Interviewer: The target is CheW, a chemotaxis protein from Zooshikella, and the binder is a nanobody.
Target sequence: MDKQYLCFHLNGEYFVHSVSSIREVMPYLEPTPVPGSPDIVEGVLNIRGNVVSIISAQKLFNLNKSQTSVDSCIIIFDSQSDLYGLSVDAVDEIVTFNQSKMHVSEAENDLSKSPFIRGTVKHSKGLLIIVDFMNLLVIEQNTLRGG
Starting nanobody, numbered straight along the chain like the target: QVQLQESGGGLVAAGGSLRLSCAASGNIRSINTMGWYRQAPGKERELVASITRRGSTNYADSVKGRFTISRDNAKNTVYLAMASLKPEDTAVYYCAAGPFKLIPPEDLKEEDWDYWGQGTQVTVSS

Modelled complex:
Amino acid sequence: MDKQYLCFHLNGEYFVHSVSSIREVMPYLEPTPVPGSPDIVEGVLNIRGNVVSIISAQKLFNLNKSQTSVDSCIIIFDSQSDLYGLSVDAVDEIVTFNQSKMHVSEAENDLSKSPFIRGTVKHSKGLLIIVDFMNLLVIEQNTLRGG
Amino acid sequence: QVQLQESGGGLVAAGGSLRLSCAASGNIRSINTMGWYRQAPGKERELVASITRRGSTNYADSVKGRFTISRDNAKNTVYLAMASLKPEDTAVYYCAAGPFKLIPPEDLKEEDWDYWGQGTQVTVSS
């Protein structure tokens, strides 16, 4: 069955995430820094009465930080426990593809590389990197210990 | 608040070409997707084409290969280049805009767009 993914950009690469856990996409607003927070956390925003932590996708993937631009966006994820935001360089479109067409990251032995990357898929717009951020706090803790 | 102003409509012979423009003003940071709809007399308004801020396009099957949507983000303007026009393309063409929606472009409905222009008439004579 075809599934829908949000396509976004980091450092010139196309990334996709399943739309099922995404609540909304908003233009970038500078978060309020929180002293003592982890380096990947840019700060917090009040989004319709909810205090939402904003995580830098570039820092999460250990990429070179690019400057915020007019195209920068925040993707709001709705995990079972909380709302969180992920800042990205841009969002592009919703793409649809069947999971059977994805090239899965090397088997079960790929756990030591990146806990977020699930694979890639060739698409008319290029190579799309499939990611999953559903349990970001758990994944973040595992990444720090594993990485 | 966003205002959209269409231009470029008119009368053209079948097989001819027109280029529509839609300039956006106001709170343009709230806009990610822009598009064109059309409504022929007695018909429902239908999507013609859409384009995201990053340039990803979608077209109705009836216009694929003949119409091209493009945008100039520096001018906050979207264009619809219409070629090989047919009498069936006669309609009022409306510019639409909104924030990014987590909806496939083919599933967007009229109520999903935040802002609309006043429309520009395109008439294709046989």
Every structure and binding outcome discussed here is computed by a model, and none of it should be taken as a laboratory measurement. Following R29D and L102R, made together on the starting design, how does the binder compare with its parent in binding to the target?

Designer: It is predicted to bind far worse, so the starting design remains the current lead. R29 sits in the first CDR loop, where its side chain hydrogen-bonds to the backbone of the target's Y28. L102 is in the third CDR loop and rests against the target's L6, I22 and E24. With both mutations in place, the model no longer settles on a trustworthy pose, so neither new side chain has contacts to describe. A likely factor is that R102 brings a charge to a spot where leucine was touching greasy side chains. D29 also reverses a charge, though, and this mutant can't separate the two.

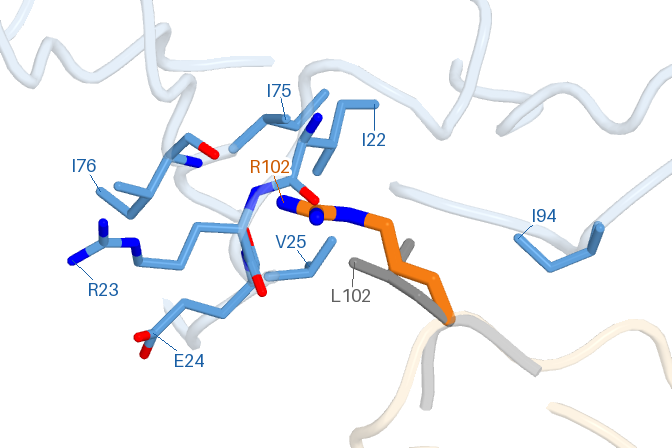
The L102R mutation laid onto the earlier design's pose, near target residues I22, E24, V25 and I94, with the old side chain in gray, the new one in orange and the target in blue. Throughout, dashed lines are the polar contacts of just the one model drawn; the text counts only contacts that most of the models share.

Interviewer: What's the binding outcome of I28T together with R54L?

Designer: A predicted improvement, and both mutations carry forward into the current lead. Residue 28, in the first CDR loop, has no steady contact with the target before or after. Residue 54, in the second CDR loop, changes character. As arginine it forms a salt bridge with the target's D71 and lies against A90 and D92. As leucine it gives up the salt bridge, keeps A90 and D92, and adds H9. Nearby, the binder's T52 gains a hydrogen bond to D92, while L102 loses its contact with L6. My inference is that an uncharged, greasy side chain suits the surface around A90 well enough to make up for the lost charge pairing. The contacts point to position 54, but I28T was never tried alone.

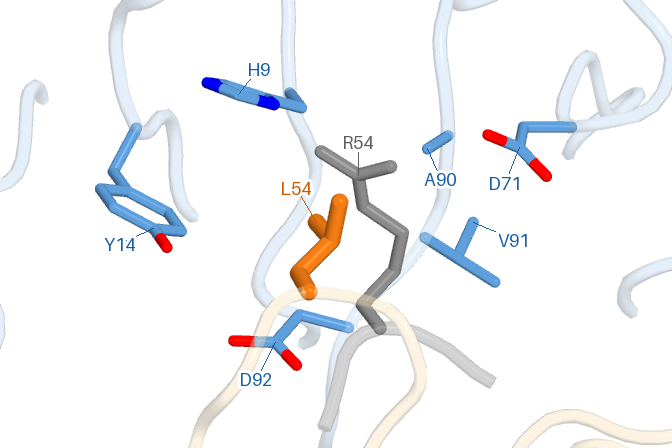
The R54L mutation beside target residues H9, D71, A90 and D92.

Interviewer: Can you tell me whether binding gets worse or better with G98M, made on that new lead?

Designer: Better, most likely, so M98 joins the current lead. The contacts only partly explain it. Position 98 is near the start of the third CDR loop, and neither the glycine nor the methionine touches the target steadily. The differences appear further along the loop: E106 gains a hydrogen bond to the target's T96, and F100 loses its contact with I94. Methionine may favor a loop shape that helps E106, but that is a guess.

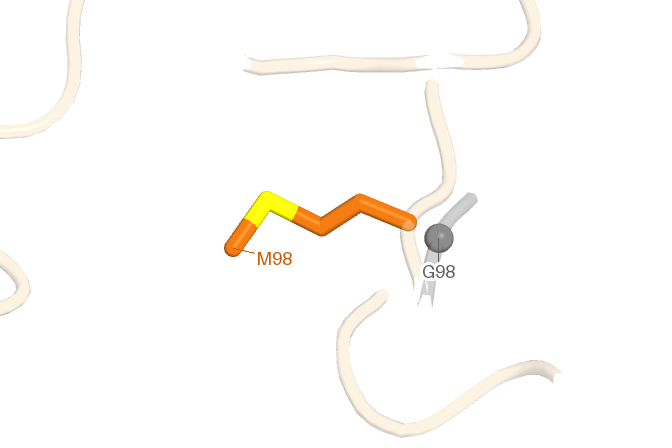
The G98M mutation, with no target residue close enough to be drawn.

Interviewer: Would R53Y plus F100W be a step backward for this binder?

Designer: Yes, the predicted binding worsens by a wide margin, and the current lead stays as it was. R53, in the second CDR loop, forms a salt bridge with the target's D71. F100, in the third, is surrounded by L6, V25, V91, D92 and E93. The mutant yields no dependable pose. Tyrosine has no positive charge to offer D71, and tryptophan is larger than the phenylalanine it replaces. Either could be the problem, and the pair can't tell us which.

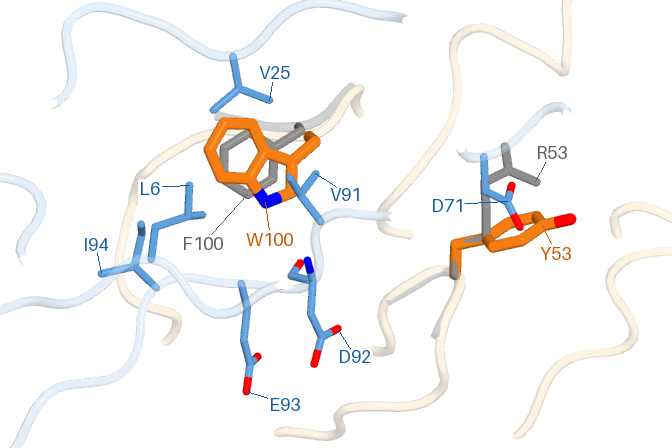
The R53Y and F100W mutations laid onto the earlier design's pose, near target residues D71, L6, V25 and V91.

Interviewer: Following L102A and P104G, how does the binder compare with the current lead?

Designer: It is expected to bind far worse, so neither mutation is kept. Both positions are in the third CDR loop. In the current lead, L102 packs against the target's I22, and P104 against Q4 and I94. Alanine and glycine are much smaller, and the model can't place the mutant reliably. The likely reason is lost greasy surface, perhaps with a looser loop where glycine replaces proline. How much each mutation contributes is unknown.

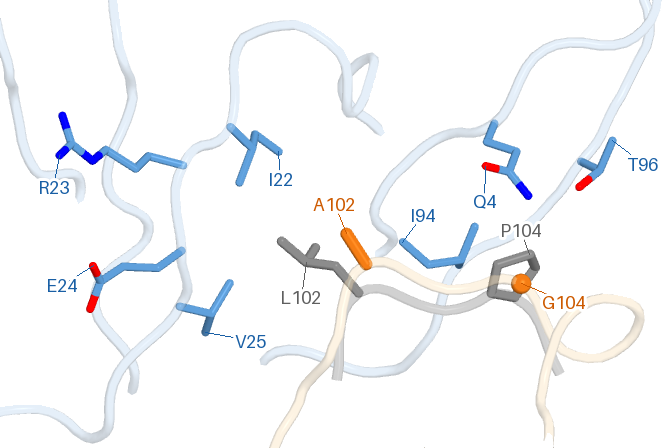
The L102A and P104G mutations near target residues Q4, I22, E24 and I94.

Interviewer: What's the binding outcome of R29K with N32H?

Designer: An improvement, by prediction, and both mutations enter the current lead. They sit in the first CDR loop. R29 has by now only a marginal contact with the target's V70, and K29 has no steady contact at all. N32 does more: its side chain hydrogen-bonds to the backbone of D92. As histidine, it bonds to the backbone of both V91 and D92 and also packs against D92. Elsewhere, L102 picks up I94, while F100 loses D92 and E93. The richer contacts at position 32 probably help, because histidine combines hydrogen bonding with a larger surface. R29K came along too, so the credit isn't proven.

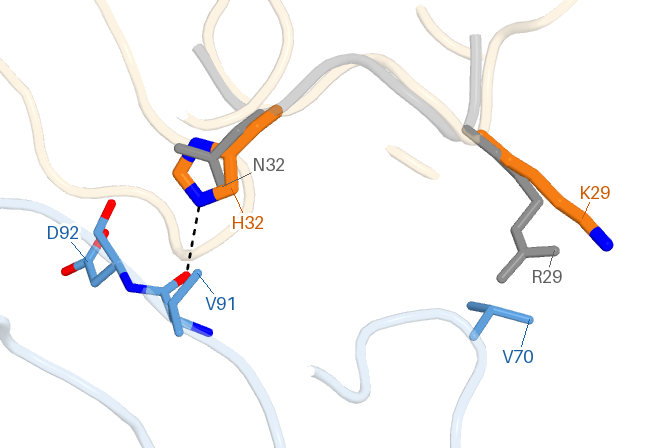
The R29K and N32H mutations near target residues V70, V91 and D92.

Interviewer: Can you tell me whether binding gets worse or better with F100K alone?

Designer: Worse, most likely, and by a large margin, so F100 stays. In the current lead, this phenylalanine packs against the target's L6, V25 and V91, all greasy side chains. With lysine there, the model finds no convincing pose. The simplest inference is that a charged side chain is a poor match for that oily surface. Here the mutation stands alone, so the predicted loss belongs to it.

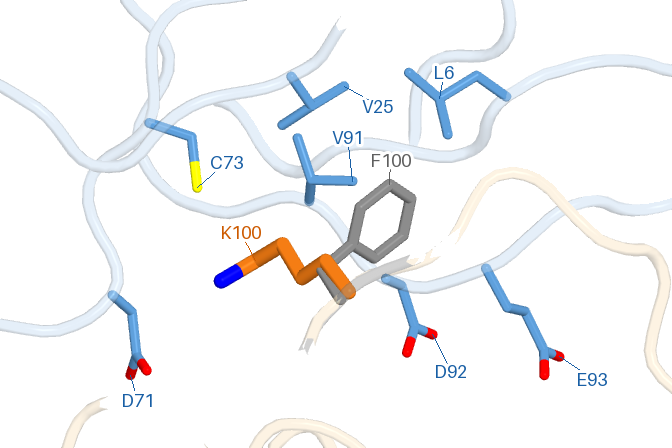
The F100K mutation near target residues L6, V25 and V91.

Interviewer: Would S56Y combined with F100L be a step backward?

Designer: Yes, the model expects much weaker binding, and the current lead is unchanged. S56, in the second CDR loop, hydrogen-bonds to the target's D92 and rests against E93. F100 has the greasy contacts I just described. Once both are changed, the pose can't be trusted. Tyrosine is far bulkier than serine, and leucine, though still greasy, lacks phenylalanine's aromatic ring. Either change could cost binding, and nothing here separates them.

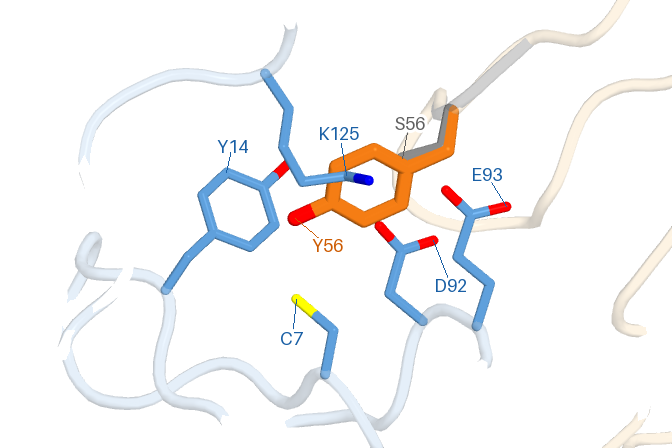
The S56Y mutation laid onto the earlier design's pose, near target residues D92 and E93.

Interviewer: Following H32W, how does the binder compare with the current lead?

Designer: It is predicted to bind far worse, so H32 is retained. That histidine's side chain hydrogen-bonds to the backbone of the target's V91 and D92 and packs against D92. The tryptophan mutant has no pose the model is sure of. Tryptophan is aromatic too, so a ring alone is evidently not enough; its extra bulk is the likeliest obstacle.

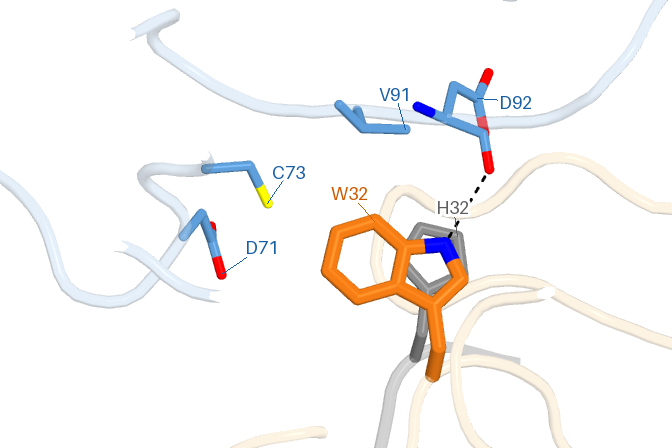
The H32W mutation near target residues V91 and D92.

Interviewer: What's the binding outcome of P105H and D107T, both in the third CDR loop?

Designer: A predicted reduction, so neither is adopted. On paper, position 105 looks busier: proline only brushes the target's E93 and I94, while histidine hydrogen-bonds to E93 and packs against it. D107 had just a faint contact with Q4, and T107 has no steady one. The losses lie elsewhere. L102 no longer touches E24, and E106 drops its hydrogen bond to T96. It seems the new contact with E93 doesn't repay what the rest of the loop gives up, though the two mutations can't be judged separately.

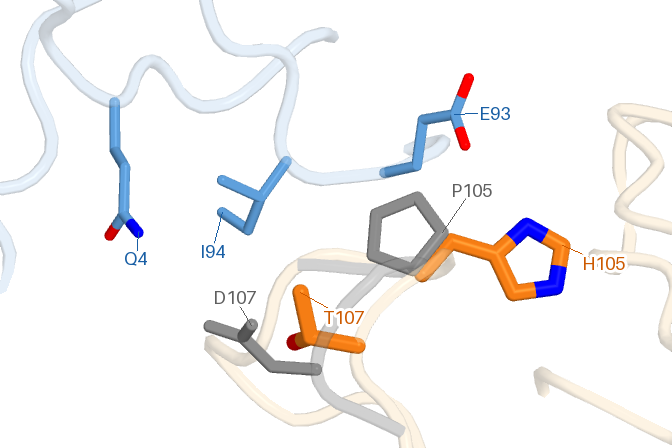
The P105H and D107T mutations near target residues Q4, E93 and I94.

Interviewer: Can you tell me whether binding gets worse or better with P104Q?

Designer: Worse, most likely, and P104 stays in the current lead. Glutamine keeps the proline's contact with the target's I94 and adds hydrogen bonds to Q4 and T96. The binder's L54 also gains contact with V91. Against that, L102 loses E24 and E106 loses its hydrogen bond to T96. One plausible reading is that a flexible, polar side chain is a poor trade for a rigid, greasy one here, even with more hydrogen bonds.

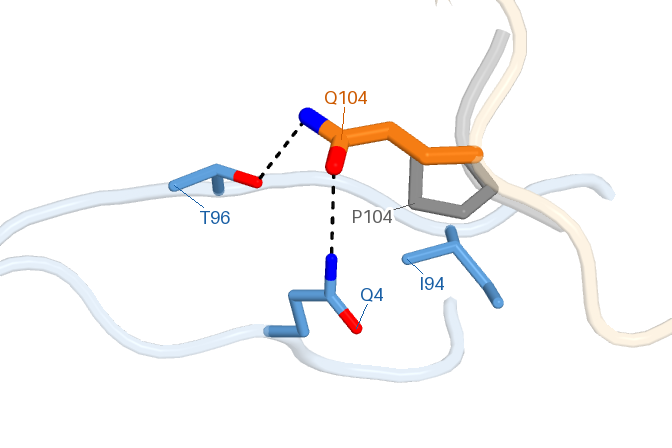
The P104Q mutation near target residues Q4, I94 and T96.

Interviewer: Would L102F be a step backward?

Designer: Yes, binding is predicted to worsen, so the leucine remains. In the current lead, L102 packs against the target's E24, V25 and I94. Phenylalanine keeps all three and adds V19 and I22, yet E106 loses its hydrogen bond to T96. So more contact at one position doesn't mean better predicted binding overall. The larger ring may fit only at the expense of the rest of the loop.

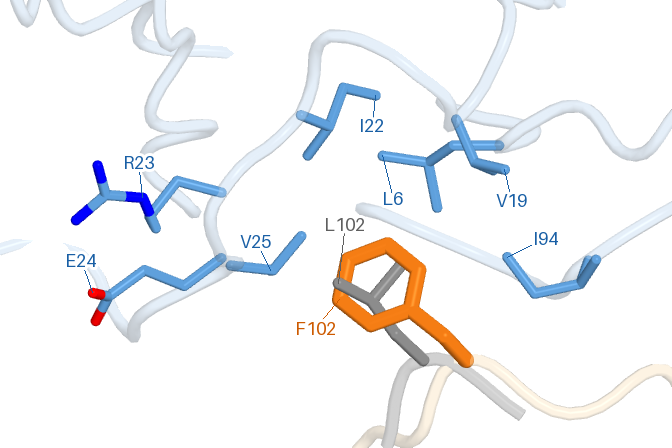
The L102F mutation near target residues V19, I22, E24, V25 and I94.

Interviewer: Following P105I, how does the binder compare with the current lead?

Designer: It is expected to bind worse, and P105 is kept. Isoleucine, like proline, is greasy, and it too only grazes the target, now at E93 alone. S56 gains a hydrogen bond to E93, but L102 loses I94 and E106 loses T96. Since residue 105 hardly touches the target either way, its effect is probably indirect, through the loop. Proline's rigidity could matter there.

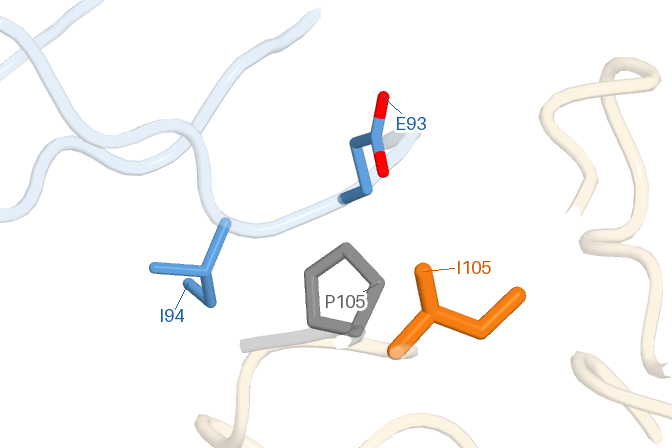
The P105I mutation near target residues E93 and I94.

Interviewer: What's the binding outcome of T52H, in the second CDR loop?

Designer: A large predicted reduction, so T52 stays. The threonine hydrogen-bonds to the target's D92 and packs against it. With histidine, the model offers no reliable pose. Histidine can also form hydrogen bonds, so size is the likelier trouble: it is considerably larger than threonine.

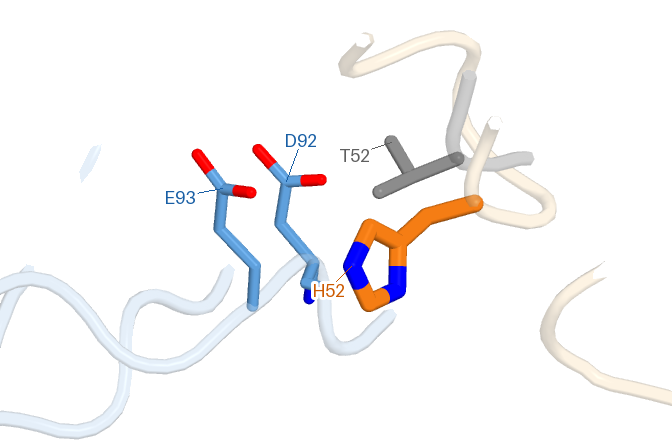
The T52H mutation near target residues D92 and E93.

Interviewer: Can you tell me whether binding gets worse or better with L54V?

Designer: Most likely neither, so the current lead keeps L54. Leucine packs against the target's A90 and D92; valine holds on to D92, reaches H9 and lets go of A90. L102 also loses E24 and I94 in this model. The two side chains are both greasy and close in size, which probably explains why the prediction hardly moves.

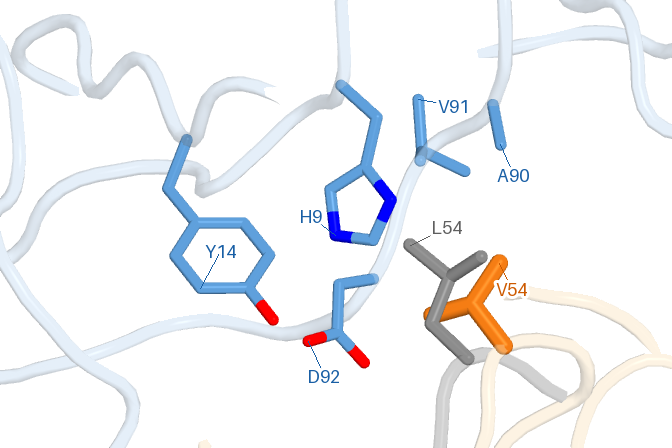
The L54V mutation near target residues H9, A90 and D92.

Interviewer: Would T52I be a step backward?

Designer: Yes, binding is predicted to become far worse, and T52 is retained. Isoleucine still packs against the target's D92 and adds E93, and both F100 and P105 gain contacts. But it can't replace threonine's hydrogen bond to D92. S56 loses its own hydrogen bond to D92 as well, H32 no longer packs there, and L102 gives up E24. The likely lesson is that D92 needs a polar partner at this position, and greasy contact doesn't substitute.

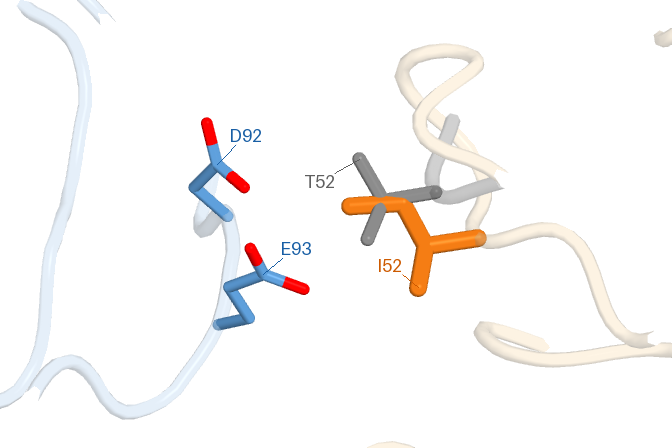
The T52I mutation near target residues D92 and E93.

Interviewer: Which design stands as the overall best?

Designer: The one carrying I28T, R29K, N32H, R54L and G98M, which is predicted to bind far better than the starting design.
Best design: QVQLQESGGGLVAAGGSLRLSCAASGNTKSIHTMGWYRQAPGKERELVASITRLGSTNYADSVKGRFTISRDNAKNTVYLAMASLKPEDTAVYYCAAMPFKLIPPEDLKEEDWDYWGQGTQVTVSS

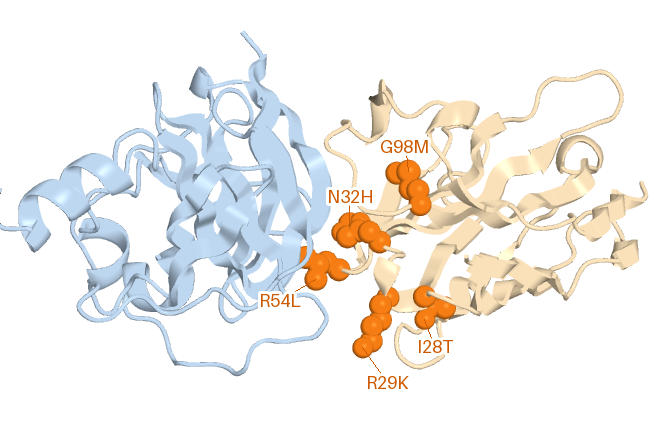
The whole final complex, with the target in pale blue, the binder in pale orange and the side chains that differ from the start as orange spheres.

Interviewer: So what does this target want from a binder?

Designer: The predictions favor a greasy center with polar contacts around it. At the center is F100, against the target's L6, V25 and V91. Lysine alone was heavily penalized there, and tryptophan and leucine fared just as badly, though each came with a second mutation. L102 is best left as a mid-sized greasy side chain: phenylalanine lost ground on its own, while arginine and alanine failed in pairs.

Around D92, the predictions favor small or well-fitted polar side chains. T52 should stay small and able to hydrogen-bond, since histidine and isoleucine each cost a great deal. Histidine looks good at 32, with tryptophan clearly disfavored. S56 is worth keeping, though tyrosine there was tested only alongside F100L. R53 pairs with D71, and its one replacement, tyrosine, was also tested in company, so its importance is likely but unproven.

Position 54 accepts leucine or valine about equally. Prolines 104 and 105 look worth preserving, even against replacements that add hydrogen bonds. Methionine at 98 helps for reasons the contacts don't settle.

Interviewer: And what should a designer avoid?

Designer: Avoid charge at position 100, extra bulk at 32 and 52, and counting contacts as if they were binding. Several mutants gained contacts where they were changed and were still predicted to be worse. The hydrogen bond from E106 to T96 is worth watching: it appeared with G98M and was missing from all the mutants at 104, 105 and 102 that kept a clear pose but lost ground. That is a pattern, not proof of cause.